# Side-chain swaps in a minibinder against a bacterial nucleotidyl transferase domain protein

The target was a bacterial polymerase nucleotidyl transferase domain-containing protein.

Target sequence: MDLEALRTRREAILSLCARHGAVRVRVFGSVARGEARGDSDLDLLVVFEEGRTLLDHARLKLALEGLLGVRVDVVSERGLAPRLREQVLREAIPL

Starting minibinder: SAKEELKALYSIFLKLLEKNKNNKQYAYKLARLLRILEKLIKSKNIDKKFDKVAPFFDIYFRFGEDDPEDPIENITEEQFEKLEKVVNE

Structure prediction before any mutation:
């Protein structure tokens, strides 16, 4: 799945994210770099609202995989080490 | 299903561990969580055990307002021991 194909599903993706309390949705990794292959994971960077849990995170991952038919790696910005967070944020682009 | 949710958590923690190898404390906590999840996923009483541990996630594994309140970094030894007791029953 490339970035253009992903963006045709933008509204549905953002709606699922909002349902699970995930905001500030961005793409990073191979899709953001234009290097995605057919077997590449989709990497999404999100911020979970206060009070959401690791179960909300897991449920969002499952819902997105069901919607998109690909593996989705949902990464919480707050769950990244500061140095790795900086690297990911430089790469990340808005959906 | 409980099994699908636990497998999704396992995948999330595995990816976090890969990204955080150099943070010893964080990596230790992630590795311990992965072992707990593996035991839960393999349990013949998975639904009953999931019902016991799910409230723990709702109470202790919450995303905070500020950056330093990463739920995984804040897990205490006592909280780990409680989780492990449930999975080892």
């Amino acid at each position: 799945m490339d970035l253009e194909a992903l963006r045709t599903r933008r509204e549905a993706i953002l709606s699922l994210c909002a349902r699970h309390g995930a905001v500030r949705v961005r793409v990073f990794g191979s899709v953001a770099r234009g290097e995605a292959r057919g077997d590449s994971d989709l990497d999404l960077l999100v911020v979970f609202e206060e009070g959401r849990t690791l179960l909300d995170h897991a449920r969002l991952k499952l819902a997105l995989e069901g919607l998109l038919g690909v593996r989705v790696d949902v990464v919480s910005e707050r769950g990244l080490a500061p140095r790795l967070r900086e690297q990911v944020l430089r790469e990340a682009i808005p959906l | 299903s409980a099994k699908e949710e636990l497998k999704a958590l396992y995948s999330i923690f595995l990816k976090l561990l890969e990204k955080n190898k150099n943070n010893k404390q964080y990596a230790y906590k992630l590795a311990r969580l992965l072992r707990i999840l593996e035991k839960l996923i393999k349990s013949k009483n998975i639904d009953k055990k999931f019902d016991k541990v799910a409230p723990f996630f709702d109470i202790y594994f919450r995303f905070g307002e500020d950056d330093p309140e990463d739920p995984i970094e804040n897990i205490t030894e006592e909280q780990f021991e409680k989780l492990e007791k449930v999975v080892n029953e």

All structures and effects on binding were computational predictions, and none was measured.

## Ile12 to Val and Phe13 to Val

This candidate was superior to the starting design by the score and became the template, the design on which further swaps were made. In the binder's first helix, Ile12 had rested against target His57, Ala58 and Lys61, whereas valine reached only His57. Val13 lost the contact phenylalanine had made with target Leu54. Smaller side chains may have eased the fit, but the contacts alone did not explain the gain.

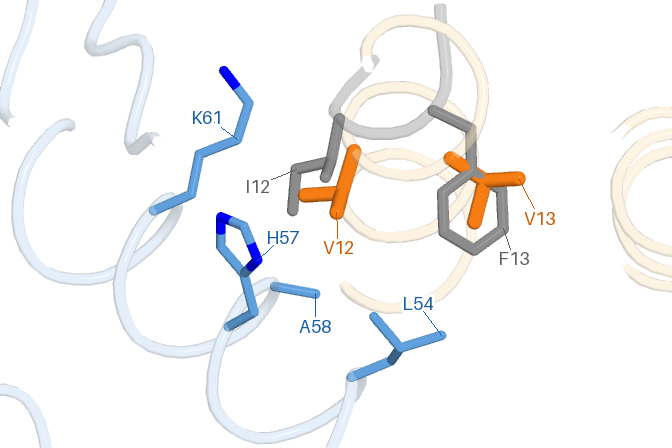
Ile12 to Val and Phe13 to Val, with old side chains in gray, new ones in orange, and target Leu54, His57, Ala58 and Lys61 in blue. Only one of the repeated predictions is pictured each time, with dashes for its possible hydrogen bonds; the text follows the consensus of the predictions, so the two can differ.

## Phe57 to Trp and Glu69 to Val

By the score, the pair was inferior to the template. Tryptophan in the third helix met target Leu55 as phenylalanine had, and loop residue 69 still only grazed target Arg78. Binder Pro71 lost contact with target Leu54, suggesting a small disturbance that neither swap could be singled out for.

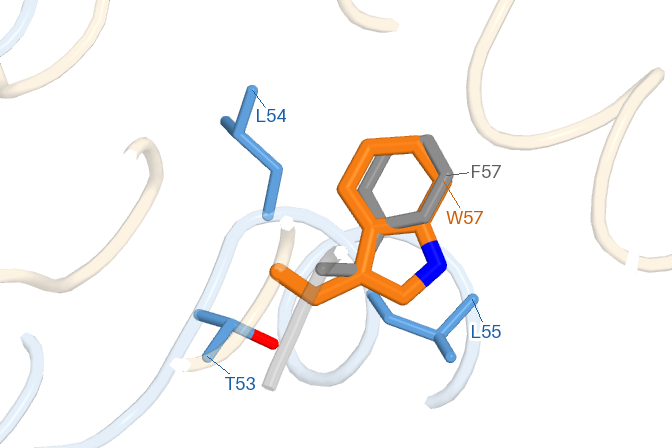
Phe57 to Trp beside target Thr53, Leu54 and Leu55.

## Ala8 to His, Phe50 to His and Glu65 to Leu

These swaps proved far inferior by the score, and the binder could not be placed reliably. Previously, binder Ala8 had lain against target Ala58 and Leu62, Phe50 against target Leu55, and Glu65 against target Glu50. Polar histidines plausibly suited the nonpolar sites poorly, and removing the like-charge pairing at Glu65 did not rescue the candidate.

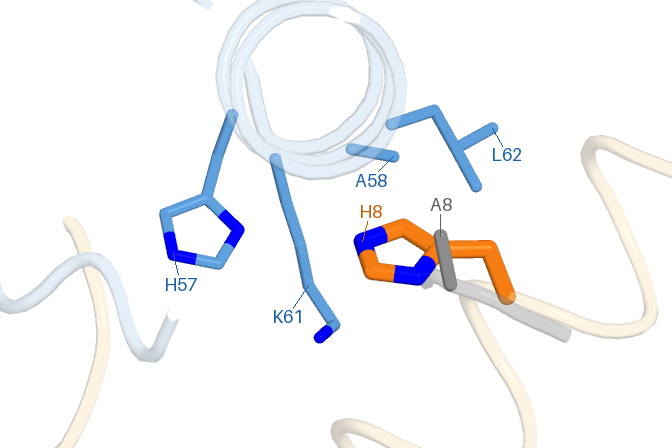
Ala8 to His near target Ala58, Lys61 and Leu62.

## Phe63 to Glu and Glu69 to Tyr

The result was inferior by the score. In the binder's loop, Phe63 had nestled against target Phe48, Arg52 and Thr53 while forming backbone hydrogen bonds with Gly51 and Arg52. Glutamate exchanged these contacts for a salt bridge to target Arg78, and Tyr69 found no lasting partner. The ion pair seemed a poor substitute for the aromatic anchor.

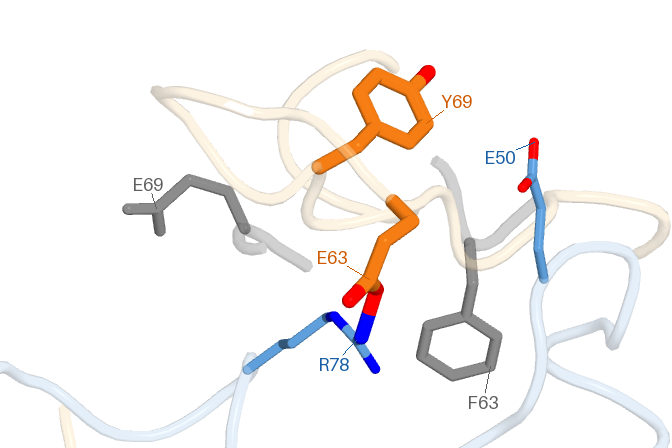
Phe63 to Glu and Glu69 to Tyr near target Glu50 and Arg78, with the old binder laid onto the new pose.

## Lys19 to Asp, Phe63 to Tyr and Asp70 to Pro

Superior by the score, this candidate became the template. Tyr63 kept phenylalanine's packing and backbone bonds, reached target Ser76, and hydrogen-bonded to target His57, as its added hydroxyl would allow. Asp19 lost contact with target Leu80 but stayed against Leu84 and gained a backbone hydrogen bond to Arg83, while Pro70 only brushed target Gly79. Tyrosine offered the clearest chemical explanation, although its contribution was not isolated.

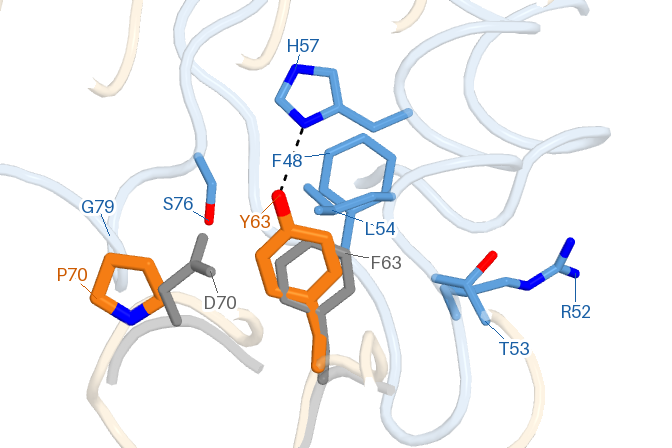
Phe63 to Tyr and Asp70 to Pro with target Phe48, His57, Ser76 and Gly79.

## Phe50 to Trp and Arg62 to Asp

The two swaps were inferior to the new template by the score. Trp50 still touched target Leu55, and Asp62 added a hydrogen bond to the backbone of target Gly51. However, binder Tyr63 lost its own backbone bond to that glycine and its packing against target Arg52, and binder Phe57 left target Leu54. The new bond may have come at the expense of the loop's fit.

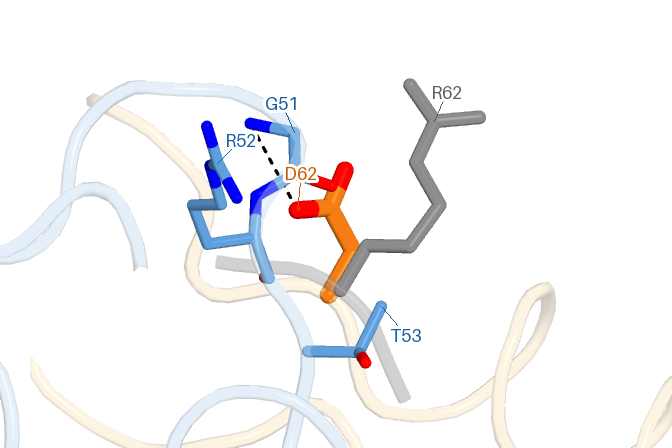
Arg62 to Asp alongside target Gly51, Arg52 and Thr53.

## Ala8 to Tyr and Glu65 to Arg

This candidate was far inferior by the score and yielded no dependable pose. Arginine could in principle have attracted target Glu50, near which Glu65 had sat, but tyrosine put a large ring where alanine had fitted against target Ala58. Crowding at binder position 8 would also fit the earlier histidine result, though both candidates changed Glu65 too.

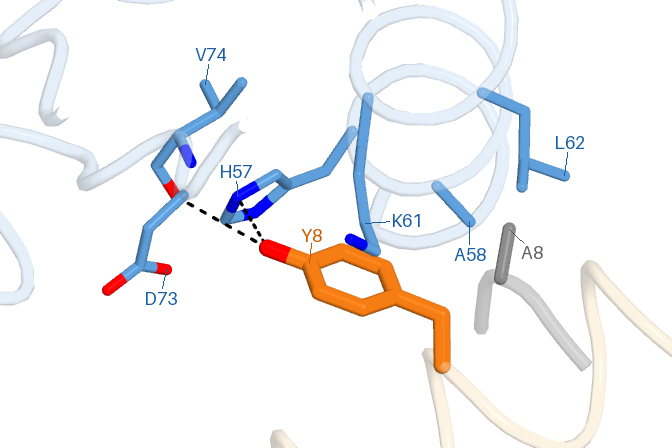
Ala8 to Tyr near target His57, Ala58, Lys61 and Leu62.

## Glu18 to Arg, Phe50 to Leu and Asp58 to His

By the score, this candidate was comparable to the template, which was retained. Binder positions 18 and 58 remained at the fringe, near target Arg83 and Thr53 respectively. Leu50 made no steady contact with target Leu55, suggesting that the packing of Phe50 there was dispensable.

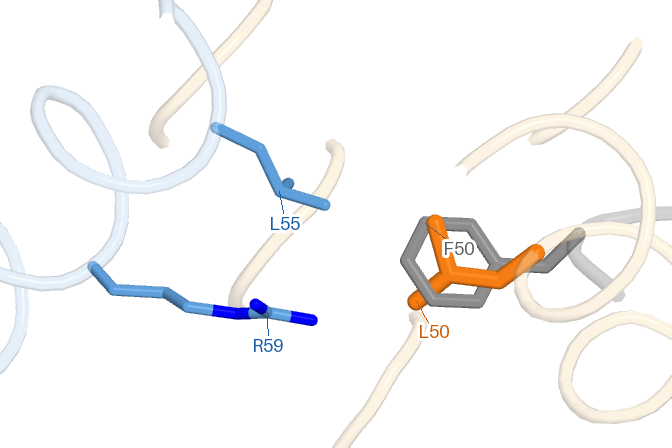
Phe50 to Leu near target Leu55 and Arg59.

## Leu9 to Glu, Lys15 to Glu and Glu65 to Tyr

The combination was far inferior by the score, and its placement on the target was uncertain. Leu9 had covered target Leu54 and Ala58, where burying a carboxylate would be costly, and Glu15 risked repulsion from target Asp73, which lysine had lightly touched. Glu65 had again been replaced, so its loss could not be excluded as a cause.

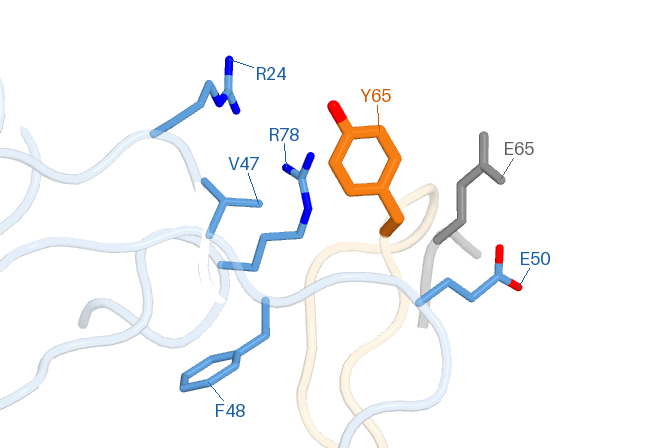
Glu65 to Tyr near target Phe48, Glu50 and Arg78.

## Phe61 to Tyr and Tyr63 to Ser

Together, these loop swaps were far inferior by the score. Ser63 retained only glancing contacts, while Tyr61 took over the site at target Phe48, His57 and Ser76. In doing so it abandoned the packing and backbone bond that Phe61 had made with target Leu54. The loop apparently slipped to refill one site and left the other vacant.

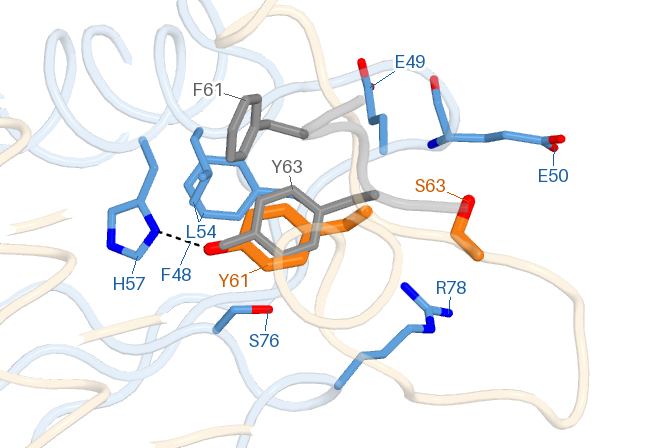
Phe61 to Tyr and Tyr63 to Ser near target Phe48, Leu54, His57 and Ser76, with the old binder laid onto the new pose.

## Leu9 to Ser, Leu16 to Tyr and Tyr63 to Phe

This set was inferior by the score. Serine only skimmed target Leu54 and Ala58, which Leu9 had covered, and Phe63 kept its backbone bonds but lost the hydrogen bond to target His57. Tyr16, replacing a leucine with little contact, reached target His57 and Gly79, apparently without making up for those losses.

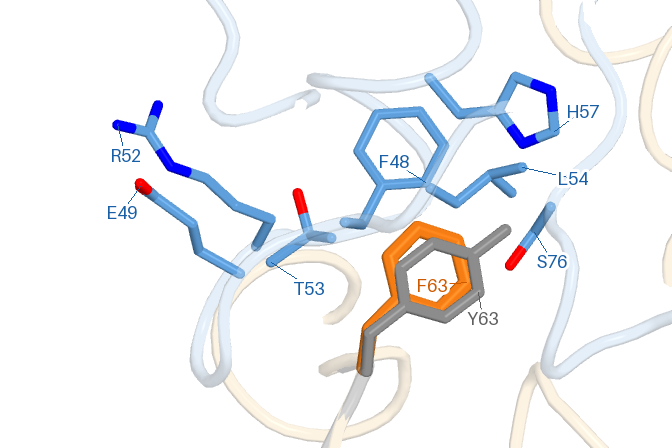
Tyr63 to Phe among target Phe48, Arg52, Thr53 and His57.

## Val12 to Leu, Leu33 to Val and Phe61 to Ala

By the score, the candidate was far inferior. Leu12 added contact with target Leu54 and Ala61 kept its backbone bond to that residue, while Val33 in the second helix made no steady contact. However, binder Phe50 and Phe57 lost target Leu55 and Leu54 respectively. Extra bulk at position 12, or cavities left by the smaller residues, may have shifted the helices.

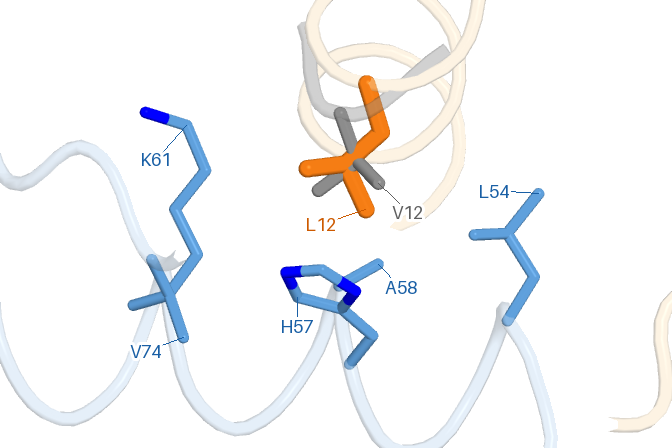
Val12 to Leu beside target Leu54, His57 and Ala58.

## Lys15 to Leu and Asp19 to Glu

These swaps left the score essentially unchanged and were not carried forward. Leu15 leaned on target Asp73, which lysine had only grazed. Glu19 touched target Leu80 as well as Leu84 but lost the backbone bond to Arg83. Small gains and losses along the first helix may have cancelled.

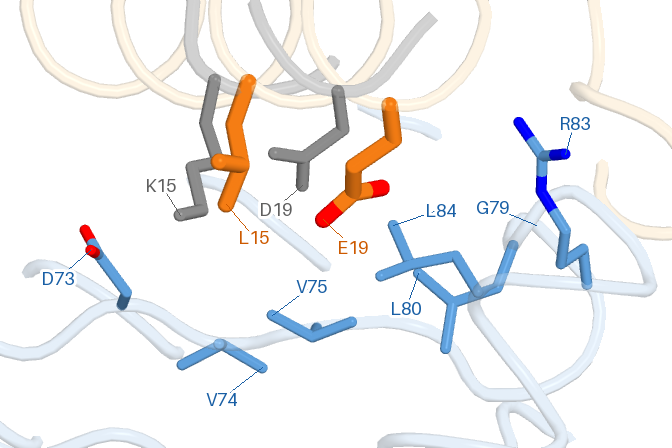
Lys15 to Leu and Asp19 to Glu with target Asp73, Leu80, Arg83 and Leu84.

## Phe57 to His and Tyr63 to Asp

The pair proved far inferior by the score. His57 lost phenylalanine's packing against target Leu54 and Leu55. Asp63 hydrogen-bonded to target Ser76 but kept none of tyrosine's packing or backbone pairing. As with glutamate earlier, an acidic residue seemed unable to replace the ring at position 63.

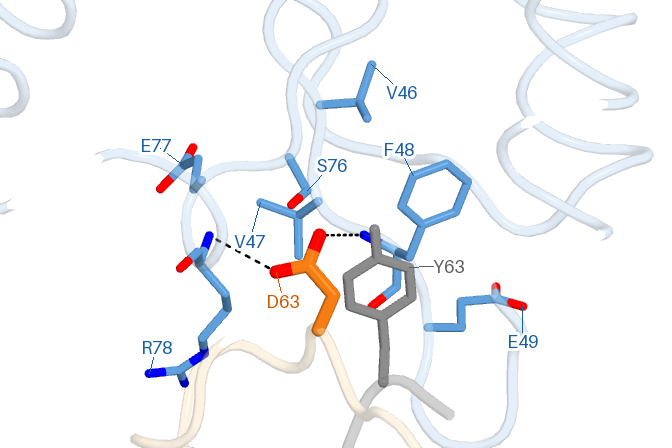
Tyr63 to Asp near target Phe48, Ser76 and Arg78.

## Phe50 to Asp and Phe57 to Leu

These third-helix swaps were likewise far inferior by the score. Asp50 lost target Leu55, and Leu57 held Leu55 but no longer reached target Leu54. Since leucine at binder position 50 had been tolerated without its contact, the likelier causes were the new charge there, the smaller residue at 57, or both.

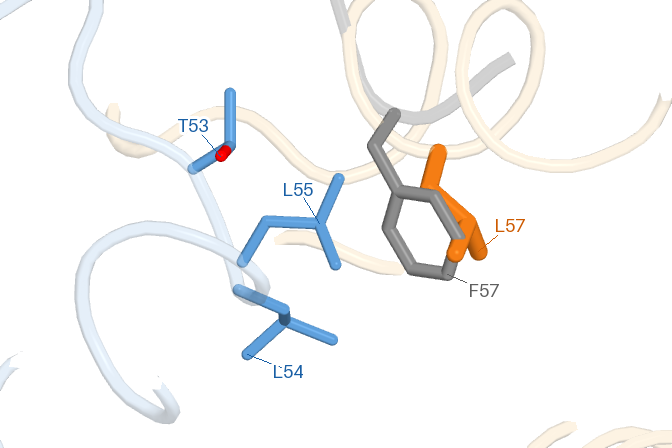
Phe57 to Leu beside target Thr53, Leu54 and Leu55.

## Val12 to Glu, Asp19 to Val and Phe50 to Trp

The outcome was far inferior to the template by the score. Glu12 gained a hydrogen bond to target His57, Val19 moved from target Arg83 and Leu84 to Ala81, and Trp50 stayed on target Leu55. Binder Phe57, however, lost both target Leu54 and Leu55. Partial burial of a charge and disrupted nonpolar packing probably outweighed the new bond.

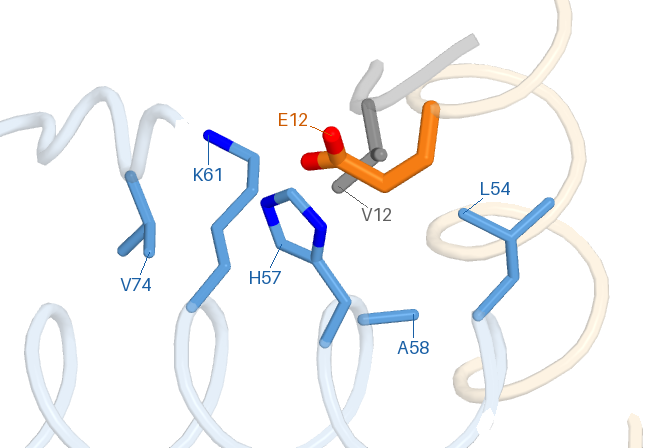
Val12 to Glu beside target His57, Ala58 and Lys61.

## Lys15 to Arg and Asn20 to Trp

This candidate was superior by the score and became the template. Arg15 turned a marginal contact with target Asp73 into a salt bridge. Where Asn20 had only brushed target Ala81, tryptophan spread across target Gly79, Leu80, Ala81 and Pro82 and hydrogen-bonded to the Gly79 backbone. Binder Gly64 and Glu69 also gained backbone bonds to target Arg78. Either swap, or both, could have produced the gain.

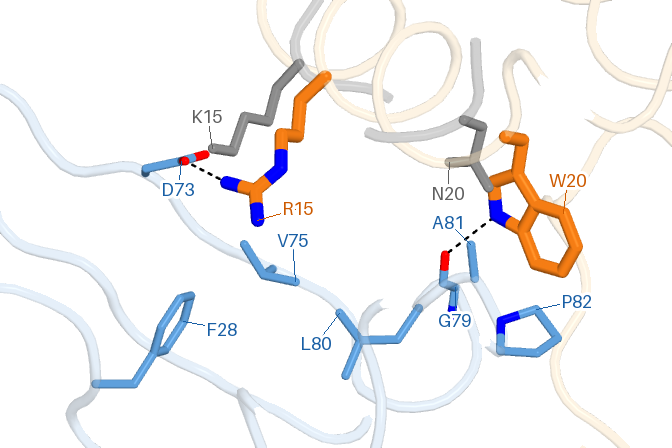
Lys15 to Arg and Asn20 to Trp with target Asp73, Gly79, Leu80, Ala81 and Pro82.

## Trp20 to Arg and Arg62 to Pro

By the score, these swaps were far inferior. Arg20 kept the hydrogen bond to target Gly79 but lost the broad packing of the indole. Pro62 left target Gly51, and binder Gly64 lost its bond to target Arg78. Both reduced surface coverage and proline's restriction of the loop backbone were plausible causes.

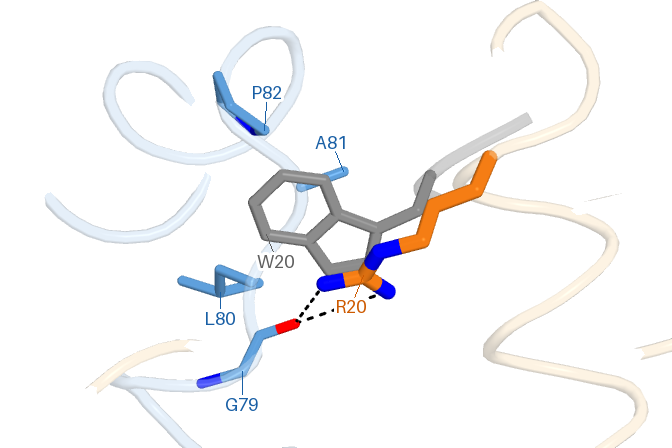
Trp20 to Arg beside target Gly79, Leu80, Ala81 and Pro82.

## The combined swaps

The best design was the candidate that introduced Lys15 to Arg and Asn20 to Trp. It also carried Ile12 to Val, Phe13 to Val, Lys19 to Asp, Phe63 to Tyr and Asp70 to Pro. It was far superior to the starting design by the score, and its interface was predicted with confidence.

Final minibinder: SAKEELKALYSVVLRLLEDWKNNKQYAYKLARLLRILEKLIKSKNIDKKFDKVAPFFDIYFRYGEDDPEPPIENITEEQFEKLEKVVNE

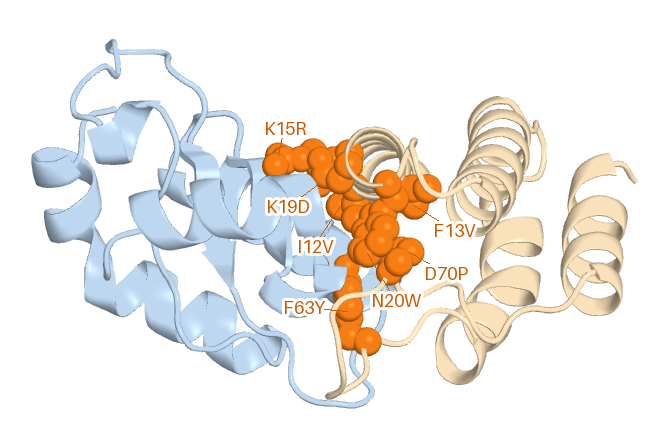
The final complex, with the target in pale blue, the binder in pale orange and side chains that differ from the start as orange spheres.

The predictions favored a binder loop that paired its backbone with target Gly51, Arg52 and Leu54 and presented two aromatic residues: Phe61 against target Leu54, and Tyr63 against target Phe48 with a hydrogen bond to His57. They also favored nonpolar cover for the target helix from Leu54 to Ala58, supplied by binder Leu9 and Phe57 and the smaller Ala8 and Val12. Farther along the first helix, the preferred combination was arginine at 15 facing target Asp73 and tryptophan at 20 lying over target Gly79 to Pro82.

The disfavored candidates carried bulky residues at binder position 8, acidic residues at 9, 12, 50 or 63, proline at 62, or replacements of Phe57, Phe61 or Glu65. Because these swaps came in groups, each individual liability remained an inference. Overall, the predictions favored new polar contacts where the aromatic anchors and the loop's backbone pairing were preserved.